# Interface mutations in a minibinder against a TetR/AcrR family regulator

The target was a TetR/AcrR family transcriptional regulator from Actinomycetes. Its binding site was largely helical, with hydrophobic side chains bordered by charged ones. The starting minibinder, 74 residues long, engaged it mainly through helix 1, the following loop and helix 3.

Target sequence: MSSQHQESGAESAGAAAGAAPSRALRADAERNRARLVEAARSVFAETGVDSPLENIAERAGVGIATLYRRFPTREELIAATYEAKMAEITDFTEEALHAPDAWTGLRDCIERFCAMQSENRGFSSAVIMALPVPAVVPPHRERLRTNLAALIERAQEEGSLRDDFVLEDITLLMMATGGILRVTREAAPHAWRRLLAYQLEAFRTPGSAGPADPLPTAPTAMQLRRAAEAHRARLRQSPPASSPVG

Starting binder: GREEKIFGKEMLKPLITWVSILGIKLTADEYQALADYAQELIDAAAEDGDEELEAELELPYNYFEAMADYVANQ

The two are predicted to dock like this:
Amino acid sequence: MSSQHQESGAESAGAAAGAAPSRALRADAERNRARLVEAARSVFAETGVDSPLENIAERAGVGIATLYRRFPTREELIAATYEAKMAEITDFTEEALHAPDAWTGLRDCIERFCAMQSENRGFSSAVIMALPVPAVVPPHRERLRTNLAALIERAQEEGSLRDDFVLEDITLLMMATGGILRVTREAAPHAWRRLLAYQLEAFRTPGSAGPADPLPTAPTAMQLRRAAEAHRARLRQSPPASSPVG
Amino acid sequence: GREEKIFGKEMLKPLITWVSILGIKLTADEYQALADYAQELIDAAAEDGDEELEAELELPYNYFEAMADYVANQ
Repeated sequence: MSSQHQESGAESAGAAAGAAPSRALRADAERNRARLVEAARSVFAETGVDSPLENIAERAGVGIATLYRRFPTREELIAATYEAKMAEITDFTEEALHAPDAWTGLRDCIERFCAMQSENRGFSSAVIMALPVPAVVPPHRERLRTNLAALIERAQEEGSLRDDFVLEDITLLMMATGGILRVTREAAPHAWRRLLAYQLEAFRTPGSAGPADPLPTAPTAMQLRRAAEAHRARLRQSPPASSPVG
Repeated sequence: GREEKIFGKEMLKPLITWVSILGIKLTADEYQALADYAQELIDAAAEDGDEELEAELELPYNYFEAMADYVANQ
């Protein structure tokens, strides 16, 4: 049993004993923190950074008192969600530096970004906009940029990535795949994968690509028609202030 | 129309996300241009009396202004 209520009261018998928490209690506390941060990220992406903290505690399966003990302010919880996501992505780009070749490393990063975006585990612009600027330009963000720049430079030197490719092209690709996803999420949720496959091929040095893998399955005309209908319906309705995209 | 303003808002979201996450270095002038665009959307929403959309657009506007100022002081 987790110690979900042992940390809520100042009158806890454990606190009176003055003993350091056991290894099991520290592990439980760490798991509770991770659940809170993940729940917060999900809730903020769906309903905004002003969402009731009780909804976050409920989603995480922990008590509201535990949430407040861990994160005395909403801002601390918001910052923790951003830091957790940035650490995850930075670690992946560091792994990518050790791929068999730089093109493979770069492609894996781009595919990972697109997958995260599609799975509603993506980034929230609301979180970024809610943080003070120093919190959104931390040193690990620069490390991530440096890792991607190194992959790009190496792939160009290896002759596998076109010489005029720039990091900003990844931003454009993410905006494009995100735009497709917003239109096709219900009727053709995998359509963005086919766009990604074409774009990855286009990033290669002209004439350098080997035999192409089969493209992901194309959406059918019926799927595209349904997607267009759903999109038009959403535009005619005023969406809720907190749209859970991306 | 309203559809155009909603489209503009929805395109700014992934732009903010991925420029920030990937560490894309925009100049102060580029951030100011984005703030100016957000202001155009705000002004259009205000003309339509759409207070909710106007308030939603203030967030990206304030973000771009803060980033323009930050970059100008580097």

All structures were computed, and each verdict on binding is a prediction drawn from the modeled interface, not a measurement. Each design was compared with the parent, the best design up to that point.

## 1. R2S + K25N

Binder Arg2 hydrogen-bonded to target Ser238, while binder Lys25 formed a salt bridge with target Glu142 and lay against the like-charged Arg145. The pair was predicted to be tolerated, with little change, and the parent was kept. Ser2 had no steady contact, and Asn25 hydrogen-bonded to target Arg141. The new bond and relief from repulsion may have offset the losses.

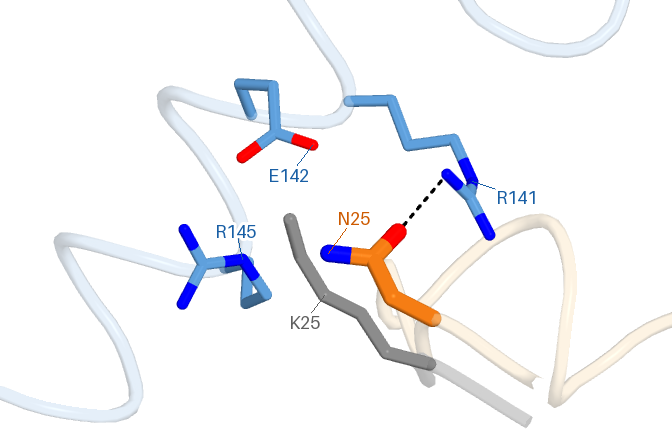
K25N near target Arg141, Glu142 and Arg145, with the old side chain gray, the new one orange and target residues blue. Throughout, dashed lines are the polar contacts of just the one model drawn; the text follows the consensus of the predictions, so the two can differ.

## 2. K13R + E56D

Binder Lys13 rested on target Ser125, and binder Glu56 had no consistent partner. These mutations were predicted to be tolerated, without gain, and were not adopted. Arg13 only grazed Ser125, Asp56 remained unengaged, and binder Thr17 lost its hydrogen bond to the Ser125 backbone. Both substitutions preserved charge, which may explain the similar result.

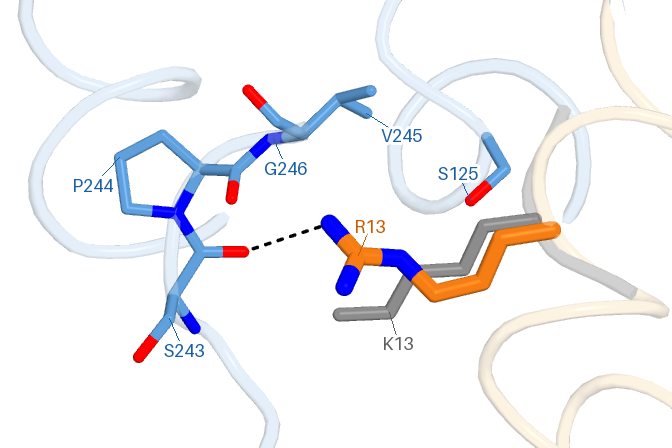
K13R beside target Ser125 and the segment Ser243 to Gly246.

## 3. I24D + K25N

Binder Ile24 packed against target Leu167 and Glu168, and Lys25 was again replaced at its Glu142 salt bridge. This combination was predicted to be damaging. Asp24 sat near the like-charged Glu168, Asn25 only brushed target Arg145, and binder Arg2, Trp18 and Leu22 each lost a contact. Because K25N had been tolerated in design 1, trading hydrophobic packing for repulsion at position 24 was the likelier cause.

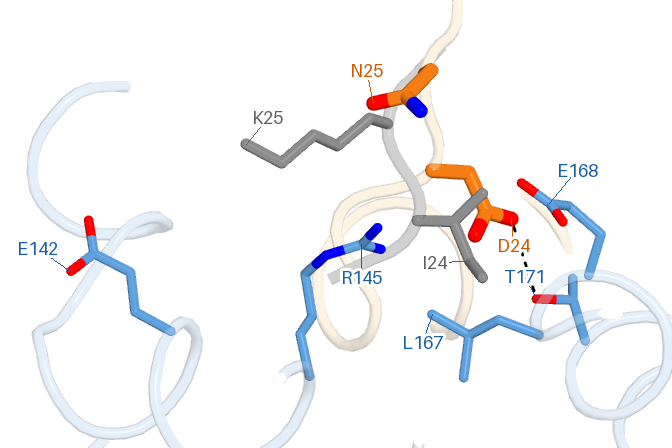
I24D + K25N among target Glu142, Arg145, Leu167, Glu168 and Thr171.

## 4. I21Y + L59I

Binder Ile21 contacted target Met86 and Phe123, and binder Leu59 lay on target Met129. The design was predicted to be advantageous and became the parent. Tyr21 kept both contacts and also reached target Tyr82, Lys85, Ile89 and Ile128. Ile59 stayed on Met129, and binder Ile6 gained target Leu235. The aromatic ring probably filled unused space, although neither mutation was tested alone.

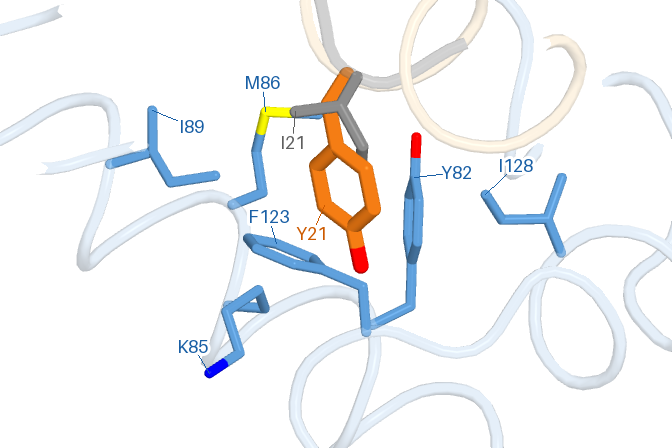
I21Y among target Tyr82, Lys85, Met86, Ile89, Phe123 and Ile128.

## 5. W18F + Y70F

Binder Trp18 packed against target Phe113, Phe123, Thr171 and Met174 and hydrogen-bonded to Gln117. Binder Tyr70 covered target Val133 and Val137. The mutations were predicted to be severely damaging, and no reliable binding pose emerged. Phenylalanine lacks the indole's bulk and hydrogen-bond donor, a plausible cause, but loss of the Tyr70 hydroxyl could also have mattered.

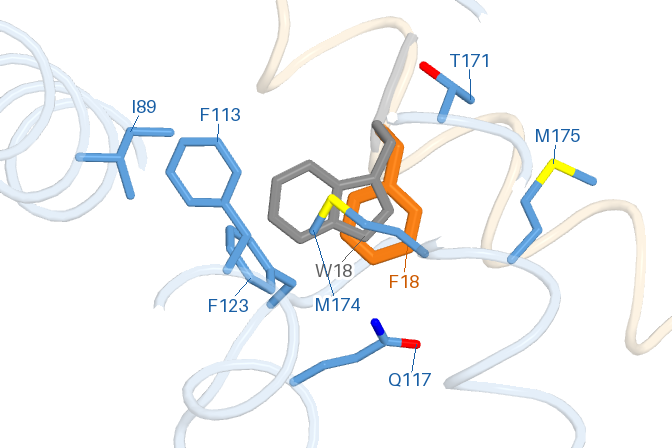
W18F near target Phe113, Gln117, Phe123, Thr171 and Met174.

## 6. I24M + I59V

Binder Ile24 touched target Leu167 and Glu168, and binder Ile59 touched target Met129. Although conservative, the pair was predicted to be highly damaging. The complex could not be modeled with confidence, so contacts offered no explanation. A more flexible side chain at 24 or a shorter one at 59 may have loosened the fit.

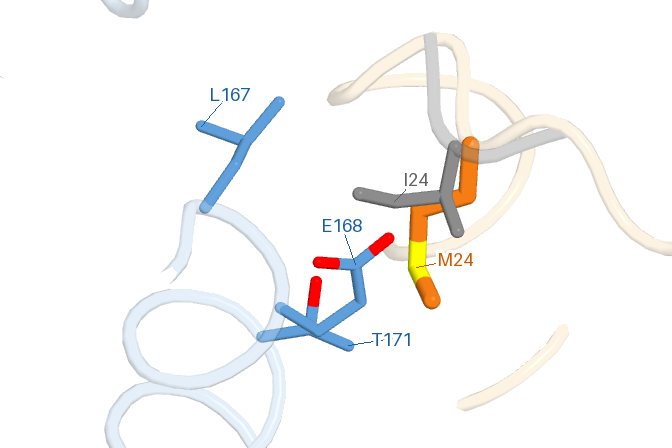
I24M overlaid on the parent's pose, near target Leu167, Glu168 and Thr171.

## 7. E3D + L15Q

Binder Glu3 leaned on target Leu235, and binder Leu15 on target Met175. A strongly damaging effect was predicted, with the binder's placement left uncertain. Glutamine's polar amide would be a poor partner for methionine, though shortening residue 3 may have contributed.

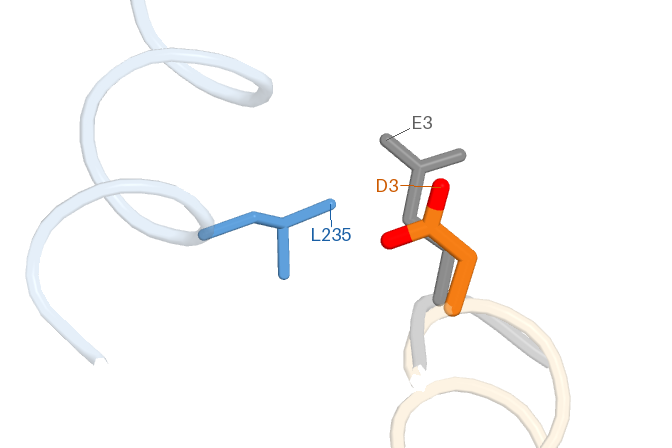
E3D overlaid on the parent's pose, beside target Leu235.

## 8. R2Q + Y70I

Binder Arg2 touched and hydrogen-bonded to target Ser238, while binder Tyr70 spanned target Val133 and Val137. The design was predicted to be very damaging. Gln2 found no stable partner and Ile70 reached only Val133. Binder Glu3 also lost target Leu235, and binder Met67 lost Val133. Since design 1 had tolerated replacing Arg2, the missing ring at 70 was the stronger suspect.

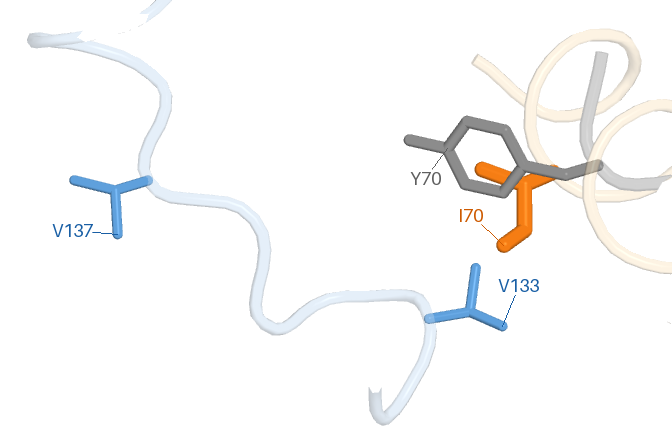
Y70I facing target Val133 and Val137.

## 9. M11A + P14K

Binder Met11 and Pro14 both contacted target Met175, and Pro14 also touched target Arg182. These mutations were predicted to be severely damaging and yielded no trustworthy pose. Alanine would remove hydrophobic surface, and lysine would bring positive charge toward Arg182. Either could have been responsible.

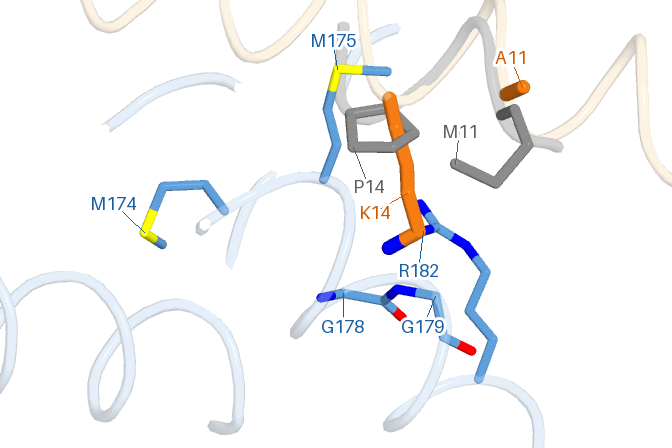
M11A + P14K overlaid on the parent's pose, near target Met174, Met175, Gly178, Gly179 and Arg182.

## 10. E10D + I59T

Binder Glu10 formed a salt bridge with target Arg182, and binder Ile59 packed against target Met129. The prediction was that the pair would be damaging. Asp10 retained the bridge and lay against Arg182, while Thr59 still met Met129. The contacts did not explain the decline, though a smaller, more polar residue may have suited the methionine less well.

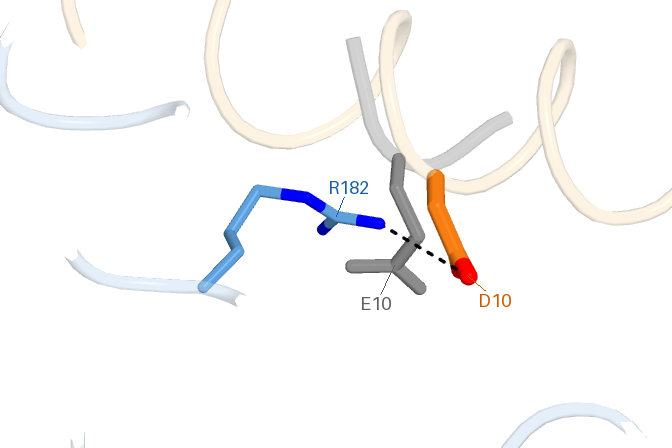
E10D beside target Arg182.

## 11. E3P + K25R

Binder Glu3 contacted target Leu235, and binder Lys25 paired with target Glu142 close to Arg145. This design was predicted to be strongly damaging. Pro3 and Arg25 nevertheless kept the same partners, leaving the cause unclear. Proline may have altered the start of helix 1, or arginine may have fitted poorly beside Arg145.

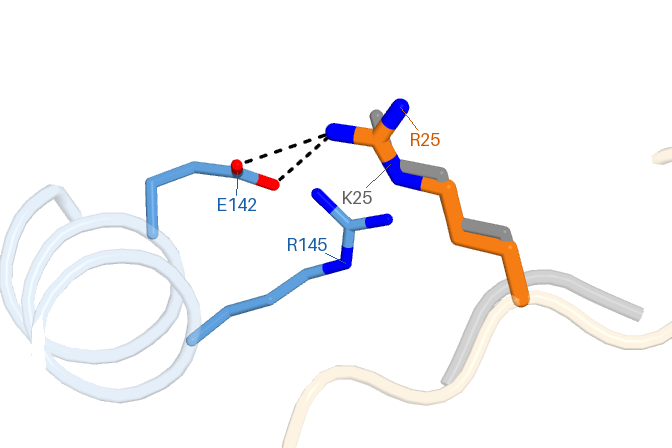
K25R near target Glu142 and Arg145.

## 12. E10I + K25R

Binder Glu10 and Lys25 formed salt bridges with target Arg182 and Glu142, respectively. Replacing both was predicted to be highly damaging, and no dependable pose was obtained. Isoleucine could not maintain the Arg182 bridge. K25R was also present in design 11, which cast suspicion on it without isolating its effect.

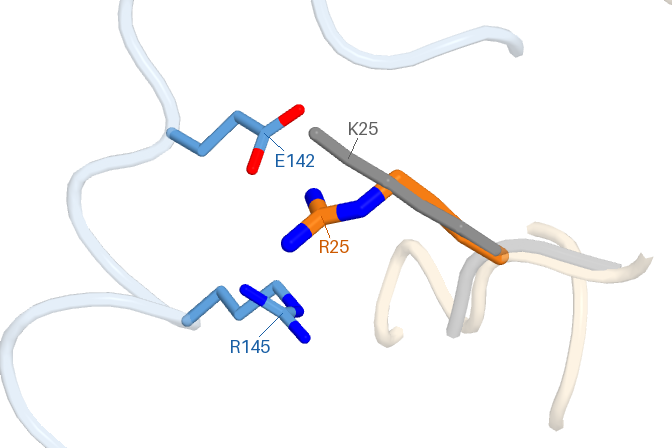
K25R overlaid on the parent's pose, near target Glu142 and Arg145.

## 13. M11F + K25Y

Binder Met11 lay on target Met175, and binder Lys25 was paired with target Glu142. The two aromatic substitutions were predicted to be very damaging. Phe11 still touched Met175, and Tyr25 packed against target Arg141 and Glu142, hydrogen-bonding to the latter. Binder Ile6 lost target Leu235. The rings may have shifted helix 1, but the contacts did not clearly account for so large a decline.

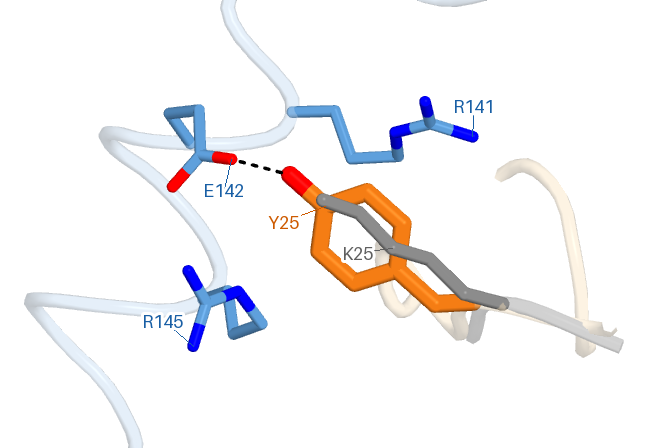
K25Y near target Arg141, Glu142 and Arg145.

## 14. P14D + S20N

Binder Pro14 touched target Met175 and Arg182, while binder Ser20 hydrogen-bonded to target Tyr82 and contacted Ile128. The pair was predicted to be advantageous and was carried forward in the new parent. Asp14 kept Met175 and formed a salt bridge with Arg182. Asn20 preserved the serine's contacts, packed against Tyr82 and added a hydrogen bond to the target Val136 backbone. Binder Leu22 gained target Leu148, whereas binder Trp18 lost its Gln117 bond and Tyr21 its Tyr82 contact. The new polar interactions probably outweighed these losses, though their shares were unresolved.

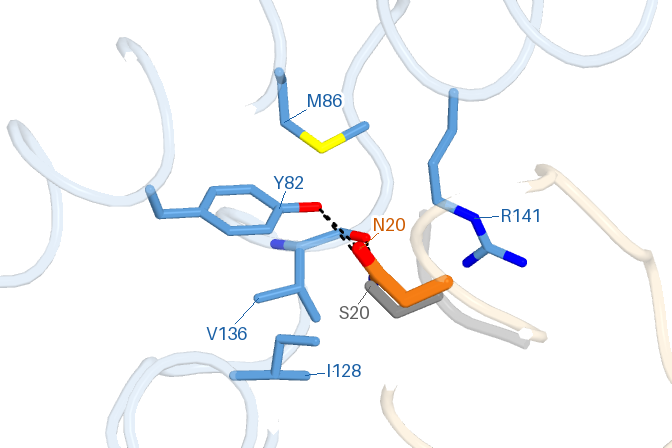
S20N among target Tyr82, Met86, Ile128, Val136 and Arg141.

## 15. L22F + P60I

Binder Leu22 sat among target Phe113, Leu148, Ile170 and Thr171, and binder Pro60 touched target Met129. These mutations were predicted to be advantageous, and both entered the parent. Phe22 extended the packing to target Met174 and Ile60 remained on Met129, while binder Ile24 lost a backbone hydrogen bond to target Arg141. Fuller packing of the hydrophobic pocket, removal of a proline from helix 3, or both could explain the gain.

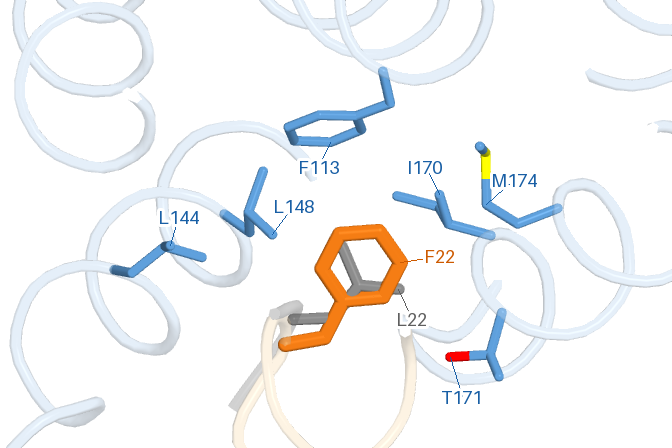
L22F among target Phe113, Leu144, Leu148, Ile170, Thr171 and Met174.

## 16. K13I + I60A

Binder Lys13 contacted target Ser125, and binder Ile60 contacted target Met129. The design was predicted to be damaging. Ile13 still met Ser125 and binder Glu10 regained its salt bridge with target Arg182, but Ala60 scarcely reached Met129. Reduced packing at 60 was a likely cause, although an effect of K13I could not be excluded.

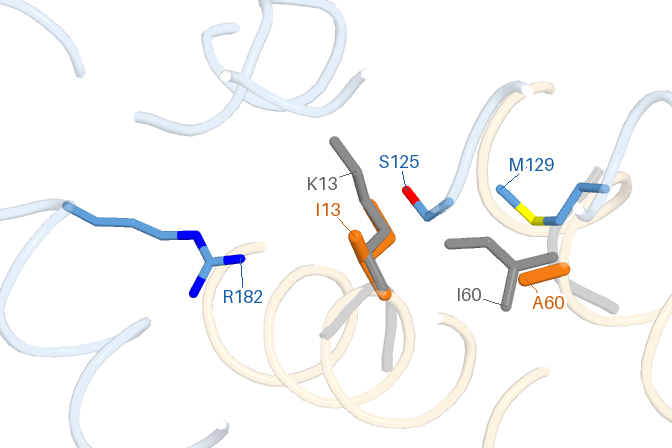
K13I + I60A with target Ser125, Met129 and Arg182.

## 17. D14W + K25H

Binder Asp14 touched target Met175 and paired with Arg182, while binder Lys25 now only lay near the like-charged target Arg145. The pair was predicted to be severely damaging. Trp14 merely grazed target Gly178, and His25 hardly touched target Arg141 and Arg145. Binder Met11 and Leu15 both left Met175, and Thr17 exchanged target Ser124 for Phe123, while Asn20 and Tyr21 gained contacts with target Tyr82. The bulky indole probably displaced helix 1 as well as removing the salt bridge.

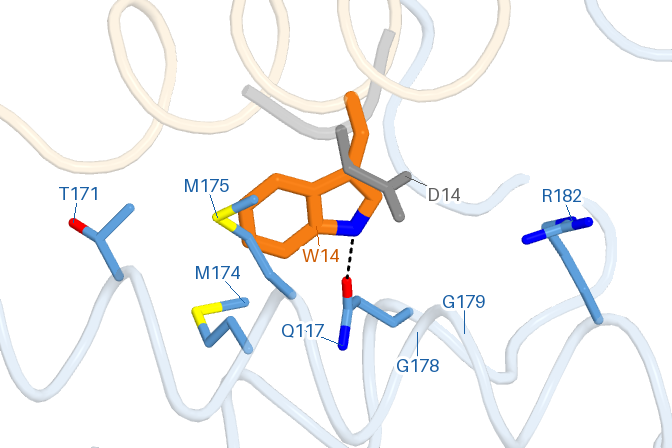
D14W near target Met174, Met175, Gly178, Gly179 and Arg182.

## 18. T17M + D50G

Binder Thr17 packed against target Ser124 and hydrogen-bonded to the Ser125 backbone, while binder Asp50, in a loop, skimmed target Pro239. The mutations were predicted to be damaging. Met17 contacted target Gln117 and Ser124 without the hydrogen bond, and Gly50 lightly touched target Pro239 and Pro240. Binder Ile24 moved from target Leu167 and Glu168 to Thr171. Losing the threonine hydroxyl may have been costly, as may the added loop flexibility.

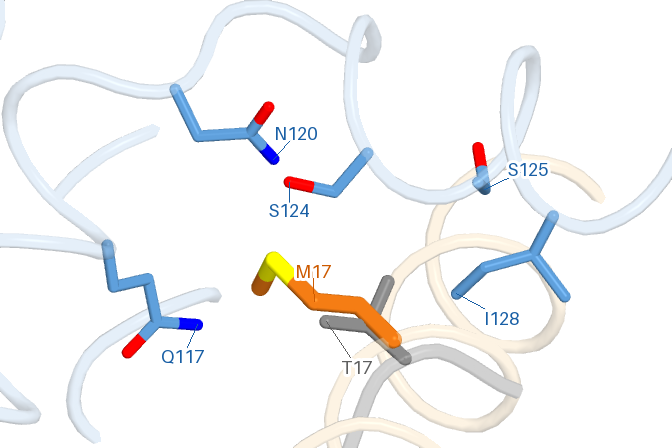
T17M near target Gln117, Asn120, Ser124, Ser125 and Ile128.

## The best design and the target's preferences

Design 15 was the best overall, carrying P14D + S20N + I21Y + L22F + L59I + P60I. It was predicted to bind far better than the starting design, with a confidently modeled interface.

Final binder: GREEKIFGKEMLKDLITWVNYFGIKLTADEYQALADYAQELIDAAAEDGDEELEAELEIIYNYFEAMADYVANQ

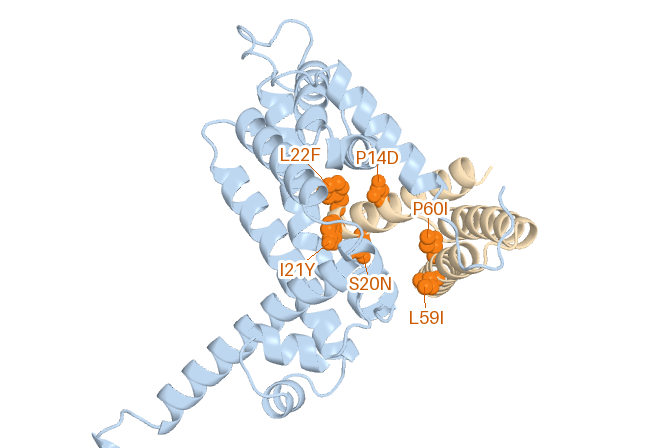
The final complex, with the target pale blue, the binder pale orange and side chains that differ from the start as orange spheres.

Because mutations came in pairs, preferences at single positions remained inferences. The predictions favored an aromatic core on binder helix 1: Trp18 and Phe22 against target Phe113 and Met174, and Tyr21 against target Met86, Ile89 and Ile128. Around it, they favored Asp14 opposite target Arg182, and Thr17 and Asn20 hydrogen-bonding to the target backbone. Hydrophobic support came from binder Met11 and Leu15 on target Met175, Ile24 on Leu167, Ile59 and Ile60 on Met129, and Tyr70 across Val133 and Val137.

The predictions disfavored designs that shrank these hydrophobic side chains or made them polar, placed an acid near target Glu168, or put lysine or tryptophan at binder position 14. At binder position 25, they favored keeping lysine and avoiding arginine or aromatic rings, with asparagine tolerated in one pairing.